# Reading a nanobody interface on pyridoxamine 5'-phosphate oxidase

The target is pyridoxamine 5'-phosphate oxidase from Amycolatopsis, an enzyme family that makes the active form of vitamin B6. The chain used here may be a single domain of it.

Target sequence: MTKNAPPRPLDETALSAFLAEHTFGALATLKRDGRPHLSTVLYDWDPGTREVRISTTEDRLKVKQLRNNPTASLYVSSADHWKFAVVEGKAELSEVTRTPEGERRLFITLKTDKLYGTALDIA

The binder is a nanobody, a single antibody domain that reaches its target mainly through three loops, CDR1 to CDR3.

Starting design: QVQLVESVGGLVQPGDSLRLSCAASGPGFFGGLMAWFRQVPGKEREFVSHILKGISIEYADSVEGRFTISRDSAKRTVYLQMNTLAPEDTAAYYCAAKTYGYRVSRNPESYDSWGQGTLVTVSS

In silico complex, binder last:
């Protein structure tokens, strides 16, 4: 028995369940010069399609950046930060829709290429 | 477009419990604002409860303490547990979703997807 085990990788089932349990994440998108842009997003995870869905207004920087370069990652952490999941993939943008409140909104759908994450068991 | 399907309702006695479910399907945004409304014939739809995933739950005063809204994101399903049912709870119950945003609202006109409704009858 060891008290100093390294972080253990989570399998697909555990990562999918983790993503489904959580609500917010950090979305990384790319500026034109290749620098990462980070933003807090409310997301929905569909385990059947392995897709992240985010509702946003059309005027956000993340939307402009994804129109230019669809590469994105979503980072989701547990409240104590010892467990996390990352979704890497390419984003698709829906058509813009006007809501009853008059907002112009669209969906970002992040299609998963790679799903990874670890947990550190603190005993 | 998101499609919402409520479970079968029922005929129950005063004091009974009943659990409704609402399953979401299709490519829409499920994880935002989900709600239950009810309607007595001849009256407007009445807010019952809504849940904003991971943020807030609200109830109409008439049901608070007796009804519980919950969701299972893995199954894309929202539930309404109705305890201590009374004849005044008799209505068609509707599941609703706001698929293009998540600003909370008790106004039916803020919801863009609706189930077909399911009848709950509490005998008098």
């Amino acid at each position: 028995m060891t008290k100093n085990a390294p972080p253990r990788p989570l399998d697909e089932t555990a990562l999918s369940a983790f993503l489904a349990e959580h609500t917010f994440g950090a979305l990384a998108t790319l500026k034109r010069d290749g620098r990462p842009h980070l933003s807090t997003v409310l997301y929905d995870w569909d385990p059947g399609t392995r897709e992240v869905r985010i509702s946003t207004t059309e005027d956000r920087l993340k939307v402009k950046q994804l129109r230019n370069n669809p590469t994105a990652s979503l980072y989701v952490s547990s409240a104590d930060h010892w467990k996390f999941a990352v979704v890497e993939g390419k984003a698709e943008l829906s058509e813009v829709t006007r809501t009853p409140e008059g907002e112009r909104r669209l969906f970002i759908t992040l299609k998963t290429d790679k799903l990874y994450g670890t947990a550190l068991d603190i005993a | 477009q998101v499609q919402l399907v409520e479970s079968v309702g029922g005929l129950v006695q005063p004091g009974d419990s009943l659990r409704l479910s609402c399953a979401a399907s299709g490519p829409g945004f499920f994880g935002g604002l989900m709600a239950w409304f009810r309607q007595v014939p001849g009256k407007e739809r009445e807010f019952v409860s809504h849940i904003l995933k991971g943020i807030s739950i609200e109830y109409a005063d008439s049901v608070e303490g007796r009804f519980t809204i919950s969701r299972d994101s893995a199954k894309r399903t929202v539930y309404l547990q109705m305890n201590t049912l009374a004849p005044e709870d008799t209505a068609a119950y509707y599941c609703a979703a706001k698929t293009y945003g998540y600003r909370v609202s008790r106004n039916p006109e803020s919801y863009d997807s609706w189930g077909q409704g399911t009848l709950v009858t509490v005998s008098s």

Residues are numbered sequentially along each chain, not by an antibody scheme. The structures are computed, and every gain, loss or tie below is likewise a calculated estimate, not a measurement.

In the starting model, CDR3 does much of the work. Binder Y100 makes backbone hydrogen bonds to target S55 and R105 and lies against T97 and F107, while Y102 covers target L42 and S55. Charges pair up around it: binder K98 with target E101, and R103 with E103. Binder S110 hydrogen-bonds to E101. In CDR1, F29 rests on target D44, R53 and F107, and the backbone of F30 bonds to D44. In CDR2, K53 reaches the backbone of target H22 and touches T23, while I55 sits on F24. Framework residue R76 forms a salt bridge with D44.

## CDR1 and CDR2 at the edge of the site

Problem (step 1): F30 is a large aromatic residue in CDR1. What happens if F30G removes its side chain?

Solution: The mutation ranks lower, so F30 stays. The backbone hydrogen bond to target D44 disappears, and G30 only grazes D44, R53, S55 and F107. The salt bridge between binder R103 and target E103 is lost too, despite small gains at T23 from K53 and I55. Glycine is flexible and has no side chain to bury, which probably leaves this part of CDR1 less well held.

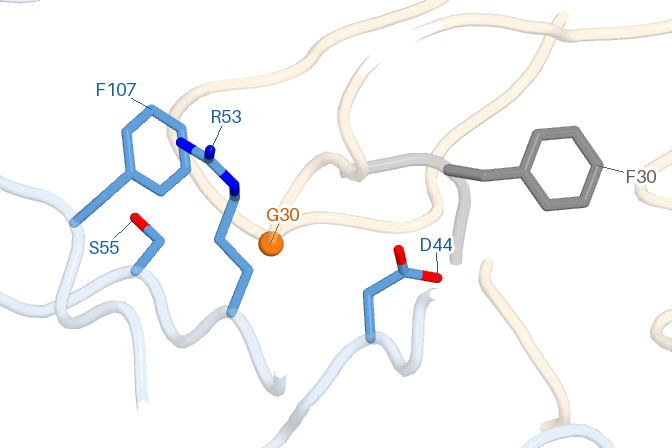
F30G, with the old side chain in gray, the new residue in orange and target residues D44, R53, S55 and F107 in blue. Each close-up shows one of several predicted models, with close polar atoms joined by dashes; the discussion ignores those that don't recur across predictions.

Problem (step 2): K53 in CDR2 is long and positively charged. Can an aromatic ring replace it, as in K53Y?

Solution: K53Y is a poorer predicted binder, and the lysine is kept. K53 had a hydrogen bond to the backbone of target H22 as well as contact with T23; Y53 keeps only the T23 contact. The likely cost is the lost polar reach, along with a positive charge on a site that has several acidic residues.

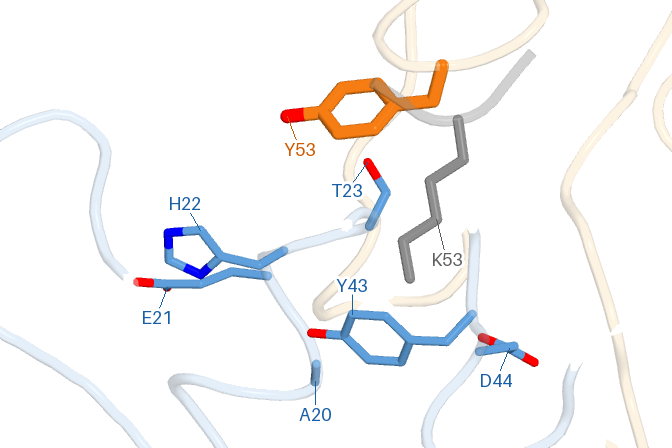
K53Y in CDR2, drawn with target residues A20, E21, H22, T23, Y43 and D44.

## Where CDR2 and CDR3 share the surface

Problem (step 3): Three mutations arrive together: G54N in CDR2, and T99N and Y100Q in CDR3. Do more amide side chains suit this surface?

Solution: Predicted binding is improved, and all three mutations enter the working design. N54 gains a hydrogen bond to target T23, which G54 only brushed. N99, like T99, merely skims F107. Q100 gives up the backbone bonds of Y100 but hydrogen-bonds to S55 and lies along T99, R105 and F107. Elsewhere, K53 loses its bond to H22 and S110 its bond to E101, while F29 gains a backbone bond to R53. Amides can pair with polar neighbors, a plausible reason for the gain, but this step cannot say which mutation matters.

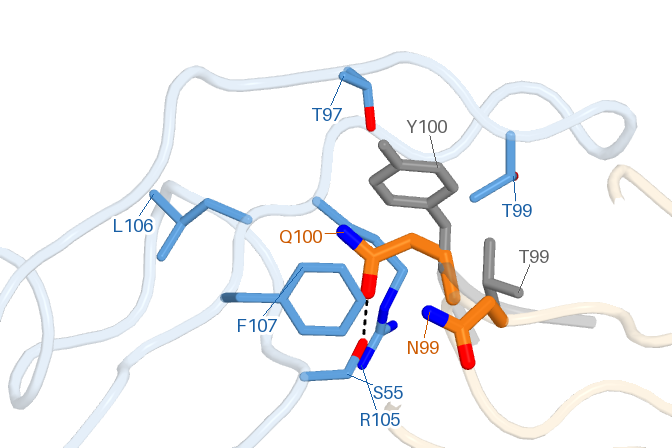
Y100Q and T99N in CDR3, drawn with target residues S55, T97, T99, R105, L106 and F107.

## The center and far side of CDR3

Problem (step 4): G101 has no side chain. Would G101I add useful greasy contact?

Solution: This one ranks much lower, and G101 is retained. The glycine's backbone hydrogen bond to target S55 is lost, and I101 leans on L42 instead. F29's backbone bond to R53 and the salt bridge between R76 and D44 also go. A bulky side chain probably does not fit where the backbone needs to come close.

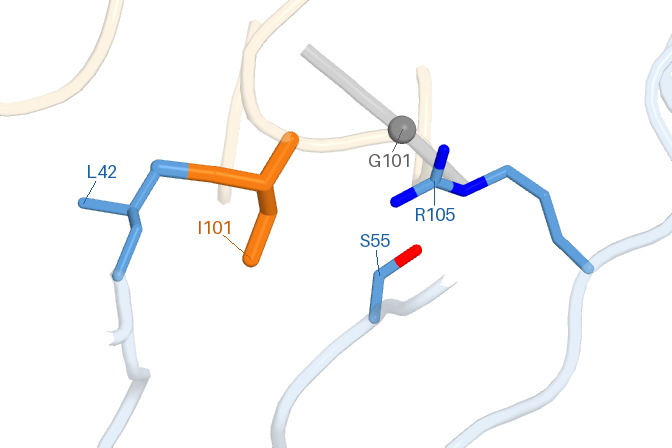
G101I in CDR3, drawn with target residues L42, S55 and R105.

Problem (step 5): S110 lies near an acidic target residue, E101. Does the positive charge of S110R help?

Solution: The mutation is predicted to be neutral, so the working design keeps S110. R110 does make new contacts, a hydrogen bond to the backbone of target P100 and packing against E101. Yet CDR1 loses F29's backbone bond to R53 and F30's contacts with L42 and Y43. Those losses may offset the local gain.

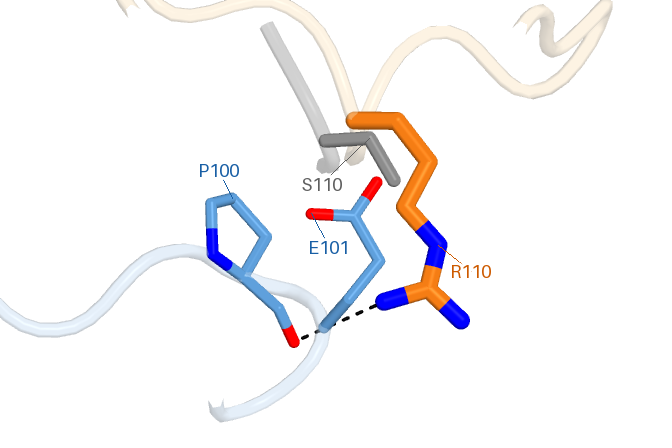
S110R in CDR3, drawn with target residues P100 and E101.

Problem (step 6): Position 101 is tried again, this time with a polar ring. How does G101H fare?

Solution: It is predicted to diminish binding, and glycine remains. H101 touches target T99 and R105 and hydrogen-bonds to E101, but the backbone bond from position 101 to S55 is gone. Q100 supplies a backbone bond to S55 and S110 regains one to E101, while CDR1 loses contacts with R53, L42 and Y43. New polar contacts apparently do not repay the added bulk.

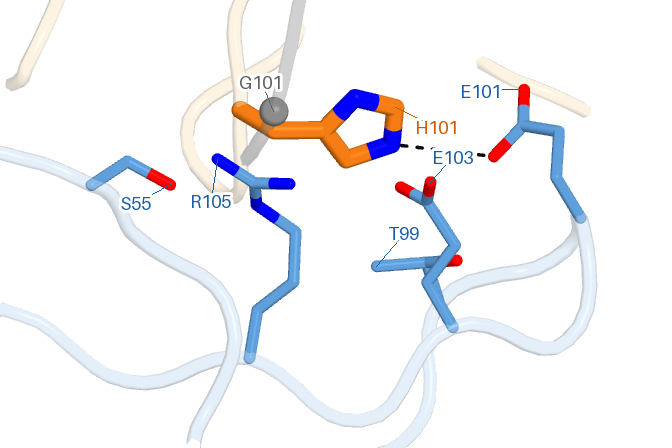
G101H in CDR3, drawn with target residues S55, T99, E101, E103 and R105.

Problem (step 7): Q100 came in alongside two other mutations. What does Q100Y do when it alone restores the original tyrosine?

Solution: Q100Y ranks lower, so the glutamine stays. Y100 rests on target T97 and F107 but loses the hydrogen bond to S55 and the contacts with T99 and R105. This isolates position 100: with N54 and N99 in place, glutamine is preferred to tyrosine, probably because its smaller polar side chain suits the mixed surface better.

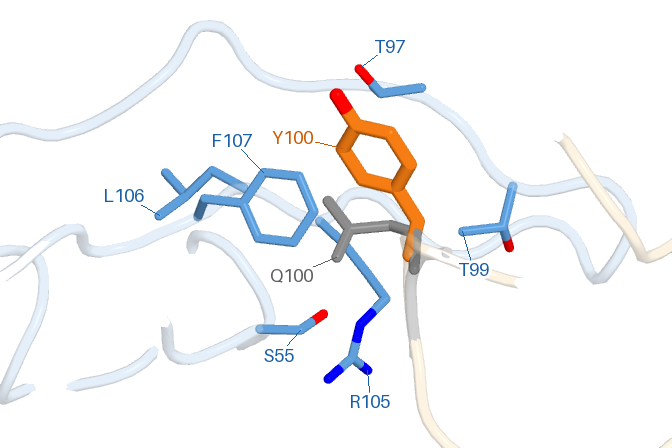
Q100Y in CDR3, drawn with target residues S55, T97, T99, R105, L106 and F107.

## Behind the contact surface and along CDR3

Problem (step 8): M34, at the end of CDR1, has no steady contact with the target. Can M34R, which swaps a greasy side chain for a charged one, matter at all?

Solution: M34R is a better predicted binder and joins the working design. R34 does not touch the target either, so any effect must be indirect. F29 now packs against target D44 and F107, and F30 regains its backbone bond to D44, while F29's bond to R53 and F30's contacts with L42 and Y43 are lost. The contacts do not clearly explain the gain.

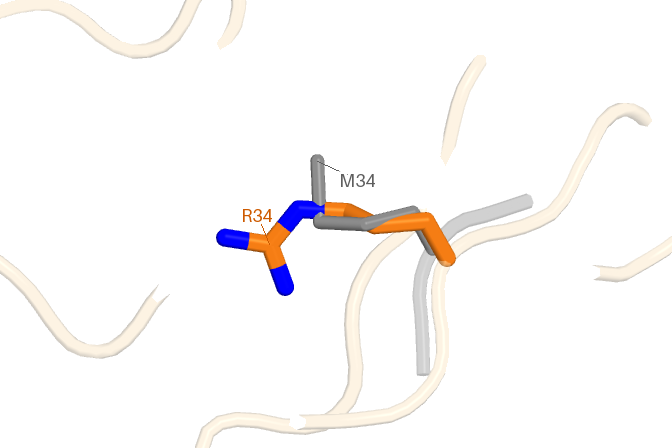
M34R in CDR1, with no target residue close enough to be drawn.

Problem (step 9): Asparagine is smaller than histidine and still polar. Is G101N acceptable?

Solution: The mutation is predicted to be deleterious, and G101 holds its place. N101 hydrogen-bonds to target E101 and E103 and lies on R105, but the backbone bond to S55 is lost again. F29 shifts from F107 toward W45, D46 and E51, and R76 loses both its salt bridge with D44 and its bond to the backbone of W45. Even a modest side chain seems to be too much here.

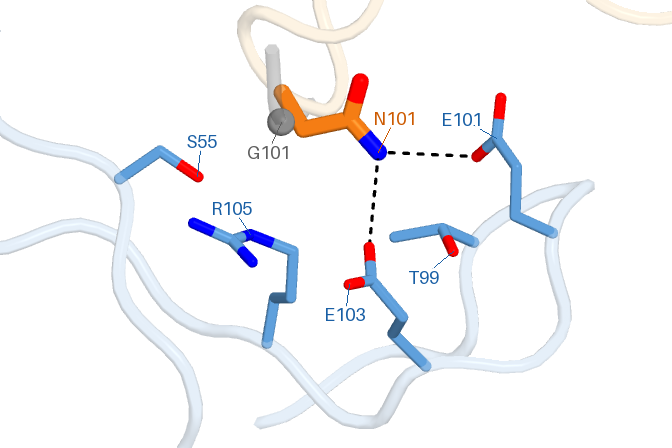
G101N in CDR3, drawn with target residues S55, T99, E101, E103 and R105.

Problem (step 10): N107 sits in a stretch of CDR3 without steady target contact. Does a positive charge there, N107K, change anything?

Solution: Predicted binding is unchanged, and N107 is kept. Neither side chain has a steady partner on the target, which fits the flat result.

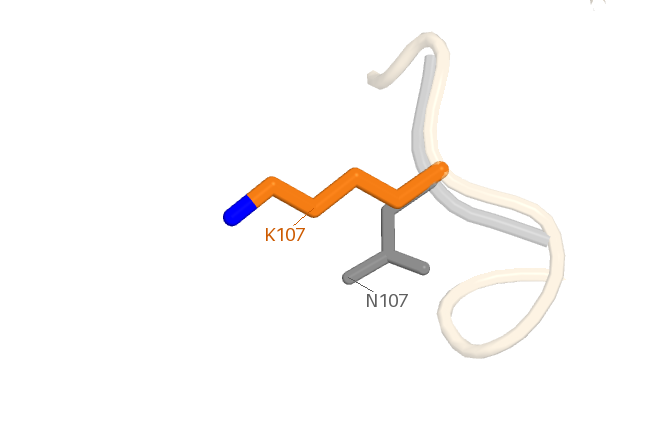
N107K in CDR3, with no target residue close enough to be drawn.

Problem (step 11): D112, near the end of CDR3, is negatively charged. What if D112G takes that charge away?

Solution: D112G is predicted to boost binding and is carried forward. D112 only grazed target P100, and G112 has no steady contact. Elsewhere K53 gains a salt bridge with D44, while F29's contact with D44, F30's backbone bond to D44 and S73's bond to the backbone of A20 are lost. One possible reason is relief of charge repulsion, since acidic E101 is next to P100.

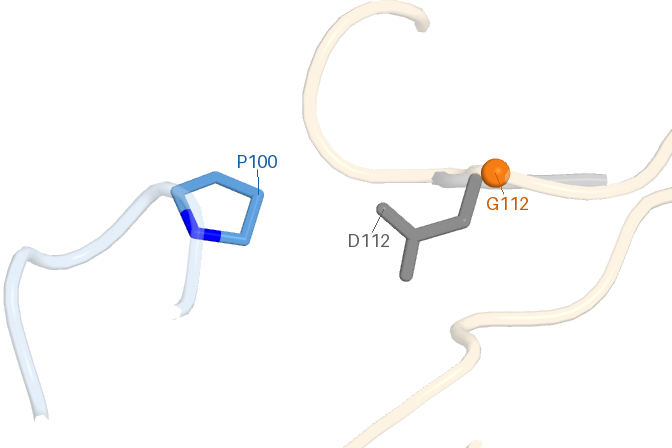
D112G in CDR3, drawn with target residue P100.

Problem (step 12): With R34 and G112 now present, does Q100Y behave differently?

Solution: It ranks far lower this time, and Q100 stays. Y100 moves onto target T99, P100 and E101 and hydrogen-bonds to E101, but gives up the bond to S55 and the contacts with R105 and F107. New CDR1 contacts with D44 do not compensate, and I55 loses L42. The result again suggests that glutamine's compact polar side chain suits this spot.

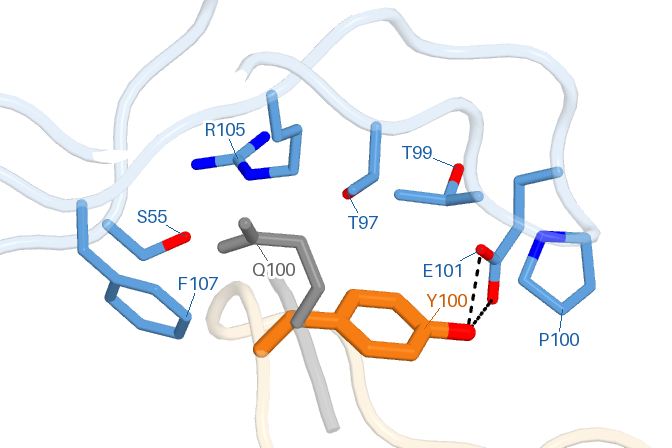
Q100Y in the updated design, drawn with target residues S55, T97, T99, P100, E101, R105 and F107.

## CDR1 and CDR3 together

Problem (step 13): F29Y adds a hydroxyl group to an aromatic residue in CDR1. Does it make a difference?

Solution: No real change is predicted, so F29 remains. Y29 loses the contact with target F107 but gains a backbone bond to R53. F30 moves onto S55 and F107, and the backbone of G31 bonds to D44. Neighboring residues seem to take up the slack.

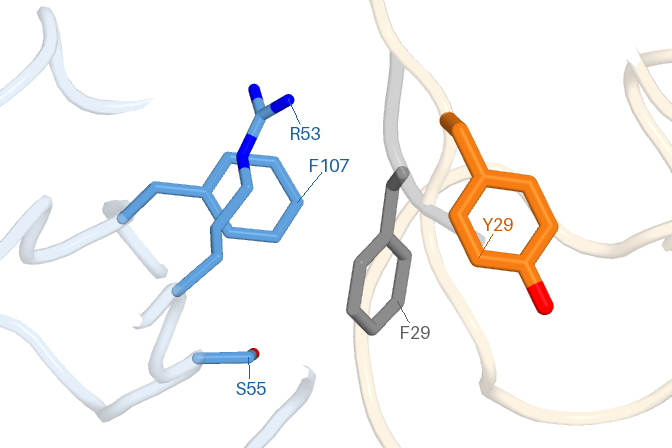
F29Y in CDR1, drawn with target residues R53, S55 and F107.

Problem (step 14): F30I, Q100H and R103G are made together, changing size, polarity and charge at once. What is the net effect?

Solution: The trio is a poorer predicted binder, and none of it is kept. I30, like F30, just grazes target D44. H100 keeps the bond to S55 and touches more of the surface, including L106. G103 loses R103's contact with E101, though S110 gains a hydrogen bond there. Losing a positive charge beside an acidic residue may hurt, but the step cannot separate the three mutations.

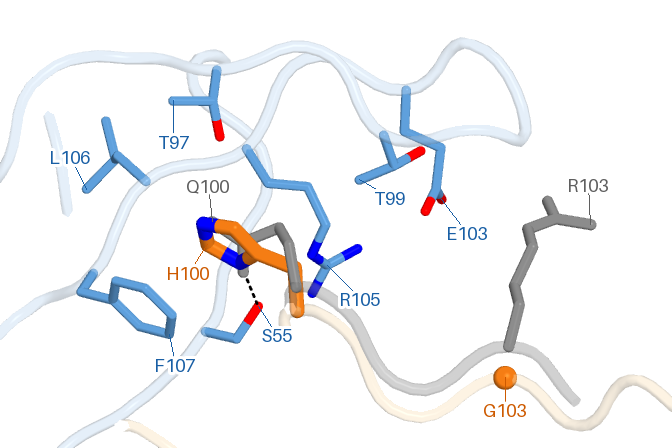
Q100H and R103G in CDR3, drawn with target residues S55, T97, T99, E103, R105, L106 and F107.

Problem (step 15): Arginine has been tried at position 110. What about the opposite charge, S110D?

Solution: The mutation comes out level with the working design, which keeps S110. D110 still rests on target P100 but places a negative charge near E101. New contacts elsewhere, including Q100 with T97, may balance that repulsion.

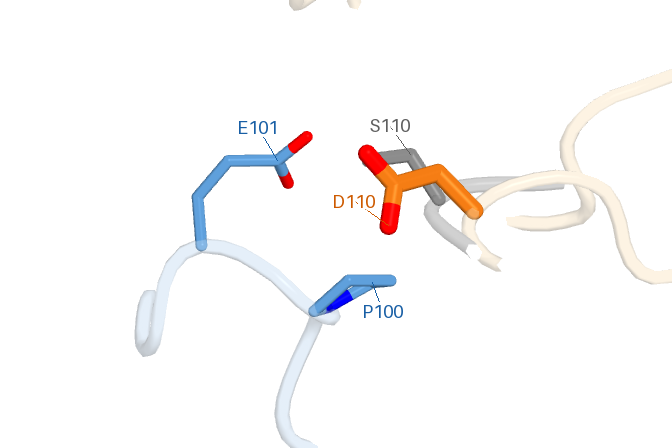
S110D in CDR3, drawn with target residues P100 and E101.

## The final design and what this target wants

The best design overall is the working design from step 11, carrying G54N, T99N, Y100Q, M34R and D112G. It ranks far above the start, and its modelled interface is a confident one.

Final design: QVQLVESVGGLVQPGDSLRLSCAASGPGFFGGLRAWFRQVPGKEREFVSHILKNISIEYADSVEGRFTISRDSAKRTVYLQMNTLAPEDTAAYYCAAKNQGYRVSRNPESYGSWGQGTLVTVSS

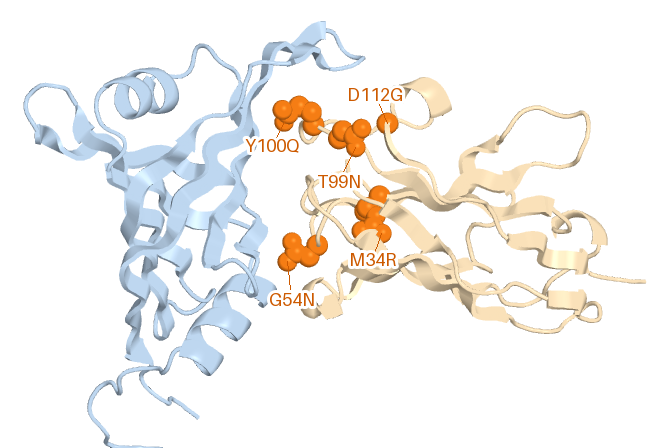
The whole final complex, with the target in pale blue, the binder in pale orange and the side chains that differ from the start as orange spheres.

The predictions favor a CDR3 that comes close to target S55. Position 101 should stay glycine: isoleucine, histidine and asparagine all rank lower. Position 100 favors a compact polar side chain, with glutamine beating tyrosine in both direct comparisons; histidine was tested only in a group.

Around this center, the acidic residues D44 and E101 favor positive partners. Lysine is preferred to tyrosine at 53, and K98 pairs with E101 in the final model, though it was never varied. R103 also lies by E101, but its value is not isolated. Removing the negative charge at 112 is predicted to help, whereas position 110 tolerates either charge.

In CDR1, keep a large side chain at 30 rather than glycine; isoleucine there remains unresolved. Position 29 accepts phenylalanine or tyrosine. Arginine at 34 is favored for reasons the contacts do not show. N54 and N99 came in with Q100, so their separate worth is unknown.

What to avoid, then, is any side chain tried so far at 101, tyrosine at 100, and trading away the lysine at 53. A new contact is not enough if it costs a better one.